# Mutating a minibinder against an Acidothermus tRNA adenosine deaminase-associated protein

Target, the tRNA adenosine deaminase-associated protein from Acidothermus: MRPRRPCGVGSTSESVERETTVSQLAALVAKDGHRWHGAEIDLGELRDIDDLADAMRLAARGDEPVFVFVEEDDEWFAVVRIDGGEEPRVFVSDVRMLAVSDIAERFFADLVVDTAETETDDAVAGARMRADAQPGGDTGILADFGISAKQLVAMCRREGQVPADVITEIADQLGCVDEIEVYR

Starting binder: SEKEKSKRRLKRLLEQARMLYAAGDMAKYRLVIILVNALAPYMPRNEAEELLRTGGKAGRRRLANN

The predicted pose of the binder on its target:
């Protein structure tokens, strides 16, 4: 079934243009067995991560995961995940945006800080923050889908990489690229 | 305004850093310090100009005494 062809969406599919203020996109995908359901999320209608989590739980199918992908101005992205009504998990491509982006600060700053753990292994000792992109939060958020923490971090640091392309690559690995491409 | 918003964020982050440091949570503390540093370019310009003005005078006096 190809809903785009028979629907009245027509010629109003002009792509999102960058504005003088803030341009952000949020797309939800909810796993349902071997399929995914997609929806667009308007973060402007939500107050914080609790509102976003509520919306994600409403979209959930049983204990299957729900993801939200957020991107802003080709500068950063976030992955938000909820499994079976549990608390949200979050990964951000550059933690510095938590300080300077209204969306990143409002939805993700507290959760990302709370996710940082007191180190008992070598990872934190070698995880110095640098001037280039500094990913943070739950770097293992996609490990059960075959994207290790190291792979996810590396995807954020590739030369010339833009958030939308990384999100597409993640969606392809999850099997939901078609559901996300509708909202881009 | 953007400057007032940045000032409020900075105040919250510094208080958070103080509490995390006192609690010994160095991983979260270091992350919050990164956020503080990310806000530095958004601080009012006159604060940076004042620092350069006073720092130059203080530095010269110390060197002259050595």

All structures and binding outcomes here were computed, and none was measured in an experiment.

## 1. L20F, N37D and R62A

This variant was predicted to bind more tightly than the starting design and became the baseline. None of the three original residues had a steady target contact. In helix 1, Phe20 now packed against the target's Val113, while Asp37 in helix 2 grazed Met129 and Ala62 in helix 4 stayed clear. The pose also shifted, and the binder's Arg30 gained a salt bridge to Asp121. Extra hydrophobic packing was a plausible benefit, but no single mutation could be credited.

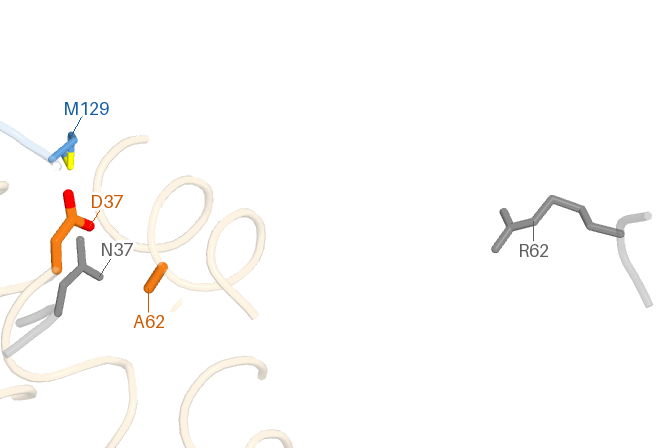
N37D and R62A with target Met129, showing old side chains in gray, new ones in orange and target residues in blue. Throughout, dashed lines are the polar contacts of just the one model drawn; the text follows the consensus of the predictions, so the two can differ.

## 2. Y42K

Y42K came out ahead in the prediction and was carried forward. Tyr42, in helix 2, had only brushed the target's Val100, whereas lysine packed against it, perhaps because its flexible hydrocarbon stem fitted better than a rigid ring. The gain came despite losing the salt bridge from binder Arg30 and the packing of binder Leu39 on Ala99.

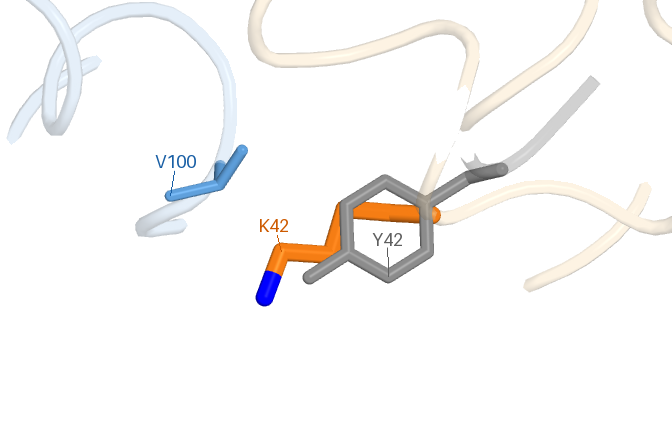
Y42K beside target Val100.

## 3. A38L

A38L underperformed badly in silico and was discarded. Ala38, in helix 2, had packed against the target's Arg96, but with leucine the binder could not be placed reliably. The likely reason was a close fit with room for a methyl group and little more.

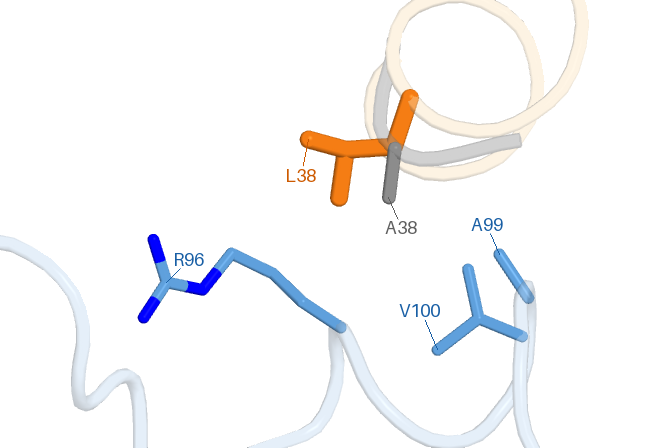
A38L with target Arg96, Ala99 and Val100.

## 4. K5R, K28R and A38L

Together these were predicted to bind much more weakly, so the baseline stayed. Lys5 in helix 1 had formed a salt bridge with the target's Asp102, and Lys28 in helix 2 had packed on Val113 and Asp114. Both arginines preserved the charge, yet no convincing complex emerged. Because A38L had caused such a loss alone, the result said little about either arginine.

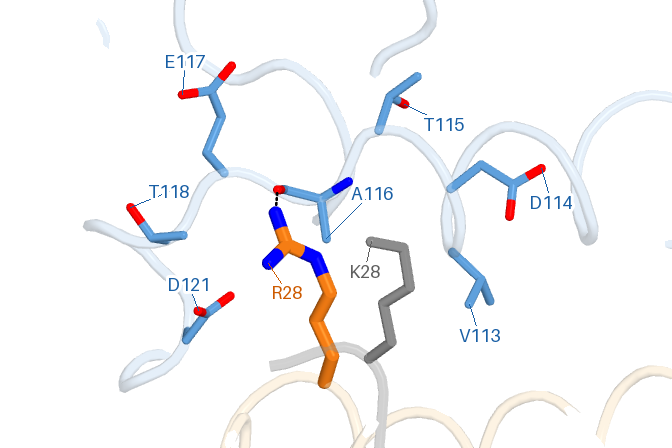
K28R with the target stretch from Val113 to Thr118, plus Asp121.

## 5. K5R and L35A

This pair fell far behind in the prediction and was dropped. Leu35, in helix 2, had rested on the target's Leu98 and Ala99, and the variant had no dependable binding mode. Trimming leucine to alanine probably removed important hydrophobic packing, although arginine might also have disturbed the Lys5 salt bridge to Asp102.

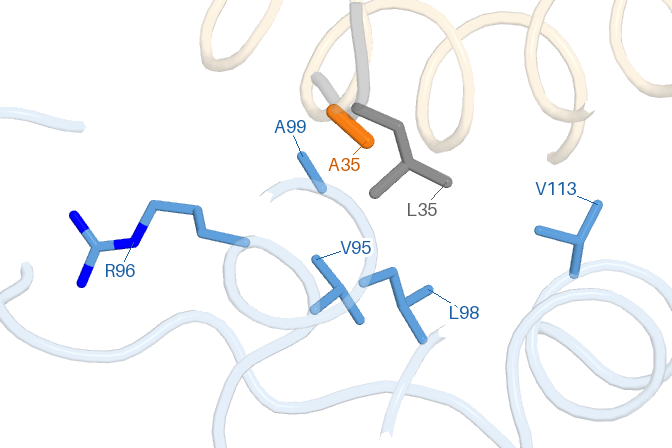
L35A with target Val95, Arg96, Leu98, Ala99 and Val113.

## 6. K5Q, R9E and L31M

Predicted binding was far weaker, and none of the three was kept. Arg9, in helix 1, had hydrogen-bonded to the backbone of target Ala99, packed on Ala99 and Glu105, and formed a salt bridge with Glu105. Glutamate there would be expected to repel this acidic patch. The variant also removed the charge of Lys5 and altered Leu31, which had packed on Val95, Val112 and Val113 from helix 2. Without a trustworthy pose, these effects could not be separated.

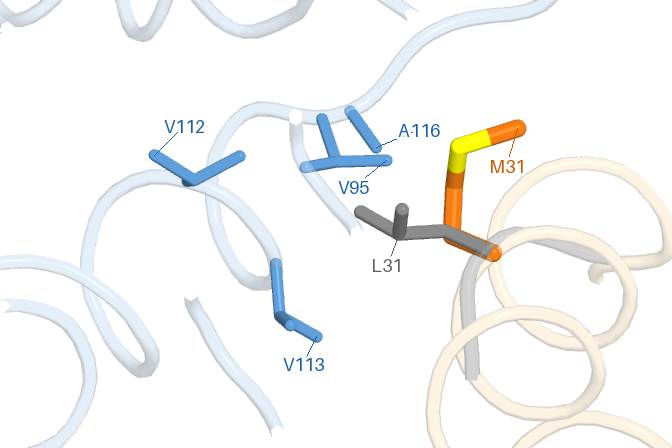
L31M, overlaid on the earlier design's pose, with target Val95, Val112, Val113 and Ala116.

## 7. R9M and K42V

The double mutant underperformed by a wide margin in silico and was set aside. Methionine retained much of Arg9's length but could supply neither its salt bridge to target Glu105 nor its hydrogen bond to Ala99. Valine may also have been too short to reach Val100 as Lys42 had. Either could explain why the docking became uncertain.

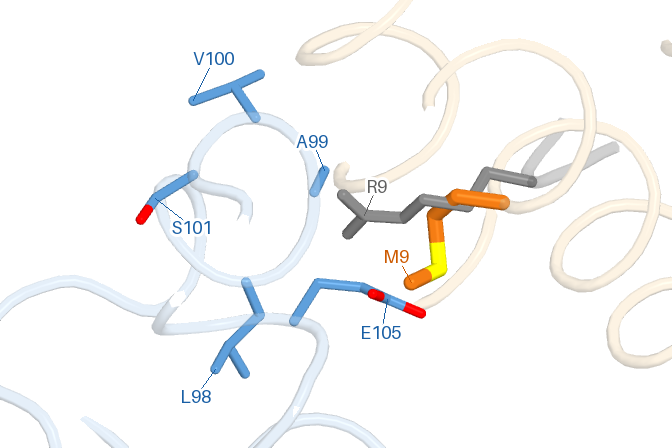
R9M, overlaid on the earlier design's pose, with target Leu98 through Ser101 and Glu105.

## 8. R9S and L39E

These mutations were predicted to weaken binding greatly, leaving the baseline unchanged. Serine lacked the reach and charge that Arg9 had offered the target's Glu105. Leu39, in helix 2, had only skimmed Ala99 and Val100, but glutamate put a charge beside those nonpolar residues. No credible pose was found, and suspicion of position 9 grew without being confirmed.

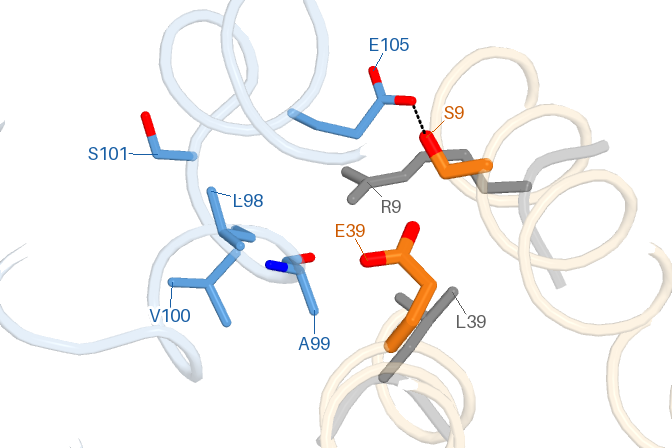
R9S and L39E with target Leu98, Ala99, Val100, Ser101 and Glu105.

## 9. F20Y

F20Y came out about level in the prediction, so Phe20 stayed. Tyrosine packed on the target's Val113 just as phenylalanine had. The ring apparently provided the contact, and the added hydroxyl made little difference.

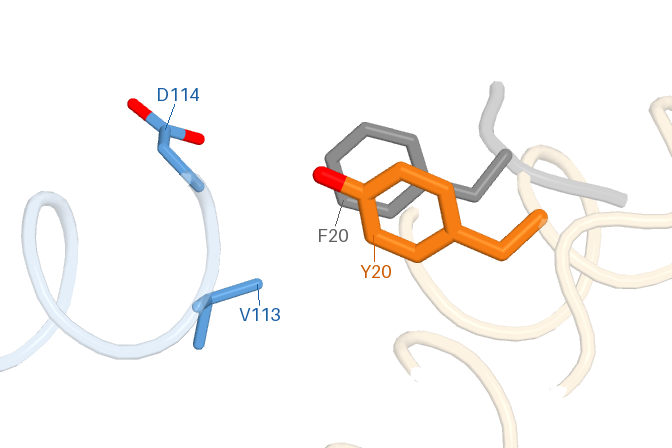
F20Y beside target Val113 and Asp114.

## 10. R9H, Q16M and I34F

This combination finished far behind in the prediction and was rejected. Histidine, shorter and mostly neutral, was an unlikely substitute for Arg9 at the target's Glu105. Gln16 in helix 1 had made only slight contact with Asp110, as had Ile34 in helix 2 with Val95, Arg96 and Gln134. The binder no longer docked convincingly, which could reflect the lost arginine, crowding by Phe34 or the change at position 16.

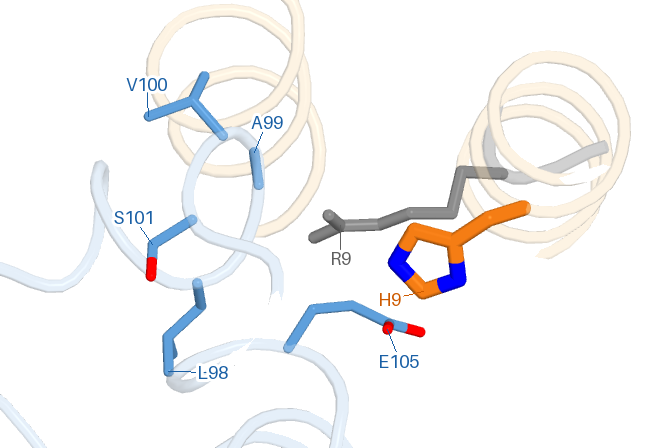
R9H, overlaid on the earlier design's pose, with target Leu98 through Ser101 and Glu105.

## 11. E2R, F20N and K28E

The variant was predicted to bind far more weakly and went no further. Glu2, in helix 1, had sat near the target's like-charged Asp102, so arginine looked chemically reasonable. However, Asn20 gave up the ring that packed on Val113, and Glu28 placed a negative charge where lysine had lain against Asp114. Those two were the likelier reasons that no reliable complex was obtained.

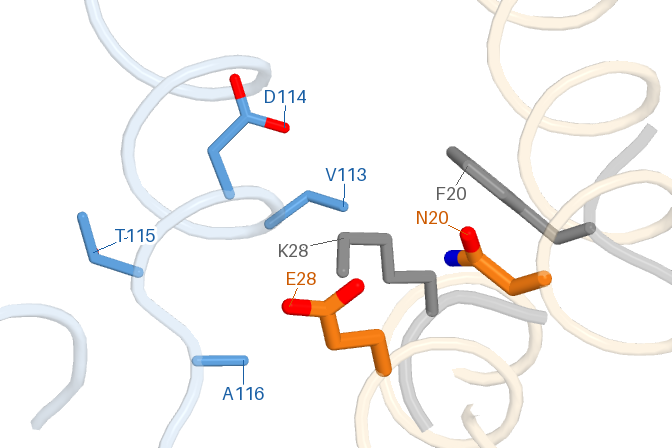
K28E and F20N with target Val113, Asp114, Thr115 and Ala116.

## 12. K5N and E47D

This pair outperformed the baseline in silico and replaced it. Asn5 gave up the salt bridge to target Asp102, and position 47 in helix 3 had no steady target contact before or after. Elsewhere on the binder, Arg8 gained a salt bridge to Glu105, and Glu2 no longer sat close to Asp102. Better charge pairing along helix 1 may have helped, though neither mutation was tested alone. The Lys5 salt bridge was evidently dispensable in the model.

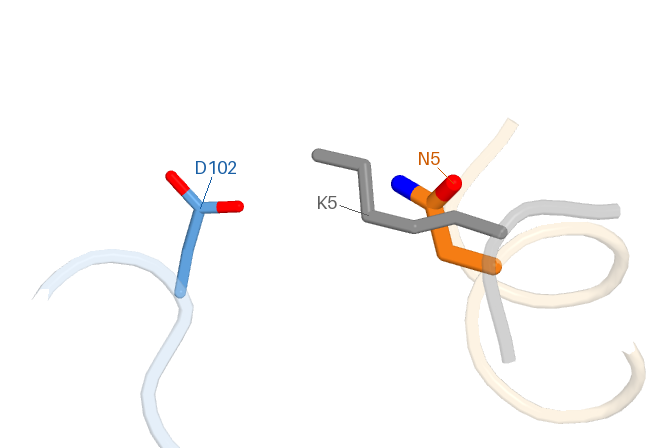
K5N beside target Asp102.

## 13. R12H and R30F

Predicted binding was essentially unchanged, and the baseline was retained. In helix 1, His12 kept only a glancing contact with the target's Asp110, where arginine had formed a salt bridge. In helix 2, Phe30 grazed Val124, whereas Arg30 had lacked a steady partner. The binder's Arg61 also came near the like-charged target Arg128. Either these changes mattered little or they offset one another.

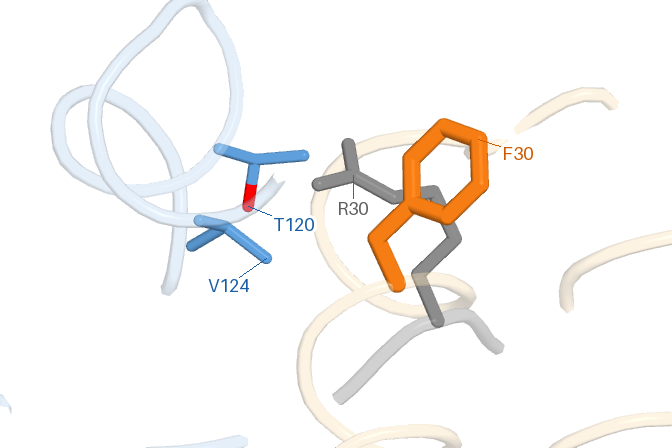
R30F with target Thr120 and Val124.

## 14. R12E, F20Y and L39Q

The trio underperformed sharply in silico and was not adopted. Glu12 replaced a salt bridge to target Asp110 with a likely repulsion, and Gln39 made the light contact with Ala99 and Val100 polar. Since Tyr20 had been tolerated against Val113 earlier, these two were better candidates for the loss of a dependable pose.

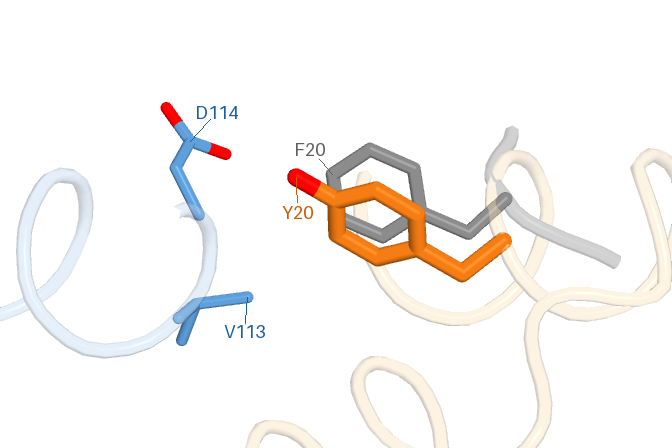
F20Y with target Val113 and Asp114.

## 15. R8E, L31Y and A38V

This variant came out far behind in the prediction and was abandoned. Glu8 reversed the charge that had paired with target Glu105, Tyr31 brought a bulky ring to the patch of Val95, Val112 and Val113, and Val38 added branching against Arg96. Any of them could have left the binding mode unresolved, and crowding at position 38 would agree with the A38L result.

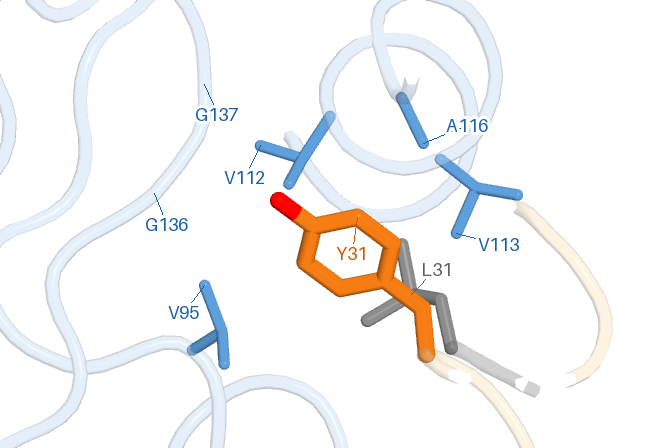
L31Y with target Val95, Val112, Val113, Ala116, Gly136 and Gly137.

## 16. R12E, A27E and A58K

Much weaker binding was predicted, and the baseline held. Ala27, in helix 2, had packed on the target's Glu117, so glutamate added both bulk and like charge there. Glu12 again put an acid where arginine had paired with Asp110, while Ala58 in helix 4 had no steady contact to lose. Repulsion was a reasonable explanation for the lack of a well-defined complex.

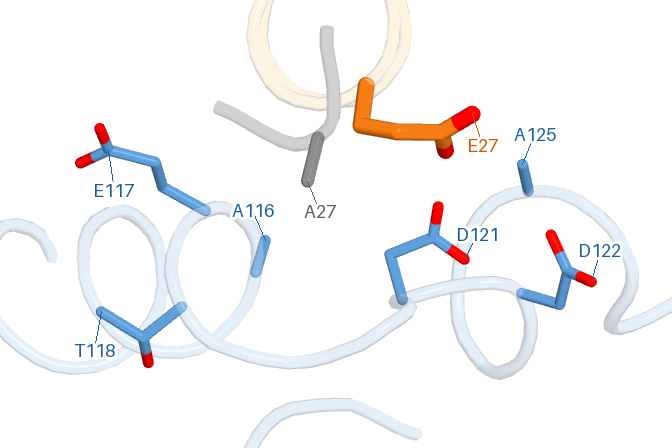
A27E with target Ala116, Glu117, Thr118, Asp121, Asp122 and Ala125.

## 17. L31N

L31N was predicted to bind far more weakly and was not kept. Leu31 had packed against the target's Val95, Val112 and Val113, and this one change was enough to lose a reliable pose. Asparagine is similar in shape but smaller and polar, and the valine side chains could offer its amide no hydrogen bonds.

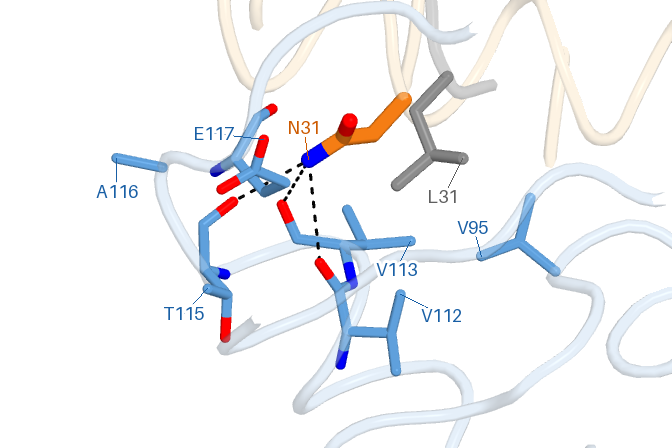
L31N with target Val95, Val112, Val113, Thr115, Ala116 and Glu117.

## The final design and what the predictions favored

The best design was variant 12, carrying K5N, L20F, N37D, Y42K, E47D and R62A. It came out far ahead of the start in the prediction, with a confidently modelled interface.

Final binder: SEKENSKRRLKRLLEQARMFYAAGDMAKYRLVIILVDALAPKMPRNDAEELLRTGGKAGRRALANN

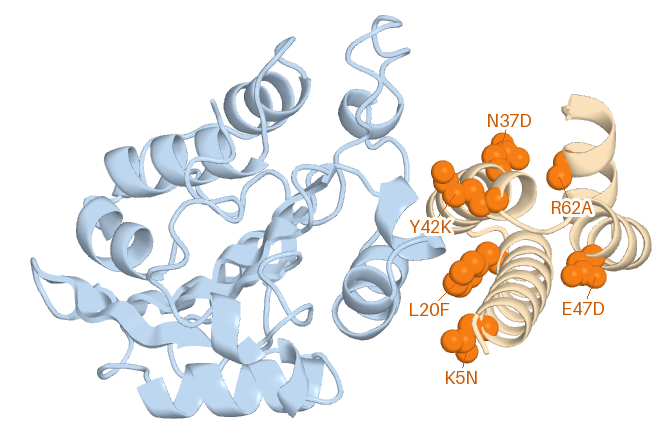
The final complex, with the target in pale blue, the binder in pale orange and side chains that differ from the start as orange spheres.

The predictions favored a close-fitting, largely nonpolar face on binder helix 2. Leu31 covered the target's Val95, Val112 and Val113, Leu35 lay on Leu98 and Ala99, and Ile34 packed on Gln134. The small Ala38 suited Arg96, and Lys42 did better than tyrosine against Val100. From helix 1, either aromatic ring tried at position 20 could pack on Val113.

Around that core, the predictions favored positive charge facing the target's acids. Binder Arg8 paired with Glu105, Arg9 with Asp102 and Glu105, and Arg12 with Asp110, although histidine was tolerated at 12 alongside R30F. Lys28 packed on Val113 and Asp114 and hydrogen-bonded to the Asp114 backbone, while Ala27 fitted against Glu117. Position 5 needed no charge.

The clearest things to avoid, each shown by a single mutation, were a polar asparagine at binder position 31 and leucine's bulk at 38. The predictions also argued against replacing Arg9, shrinking Leu35, making Leu39 polar or placing acids at 8, 12, 27 or 28, though that evidence came only from combined mutations.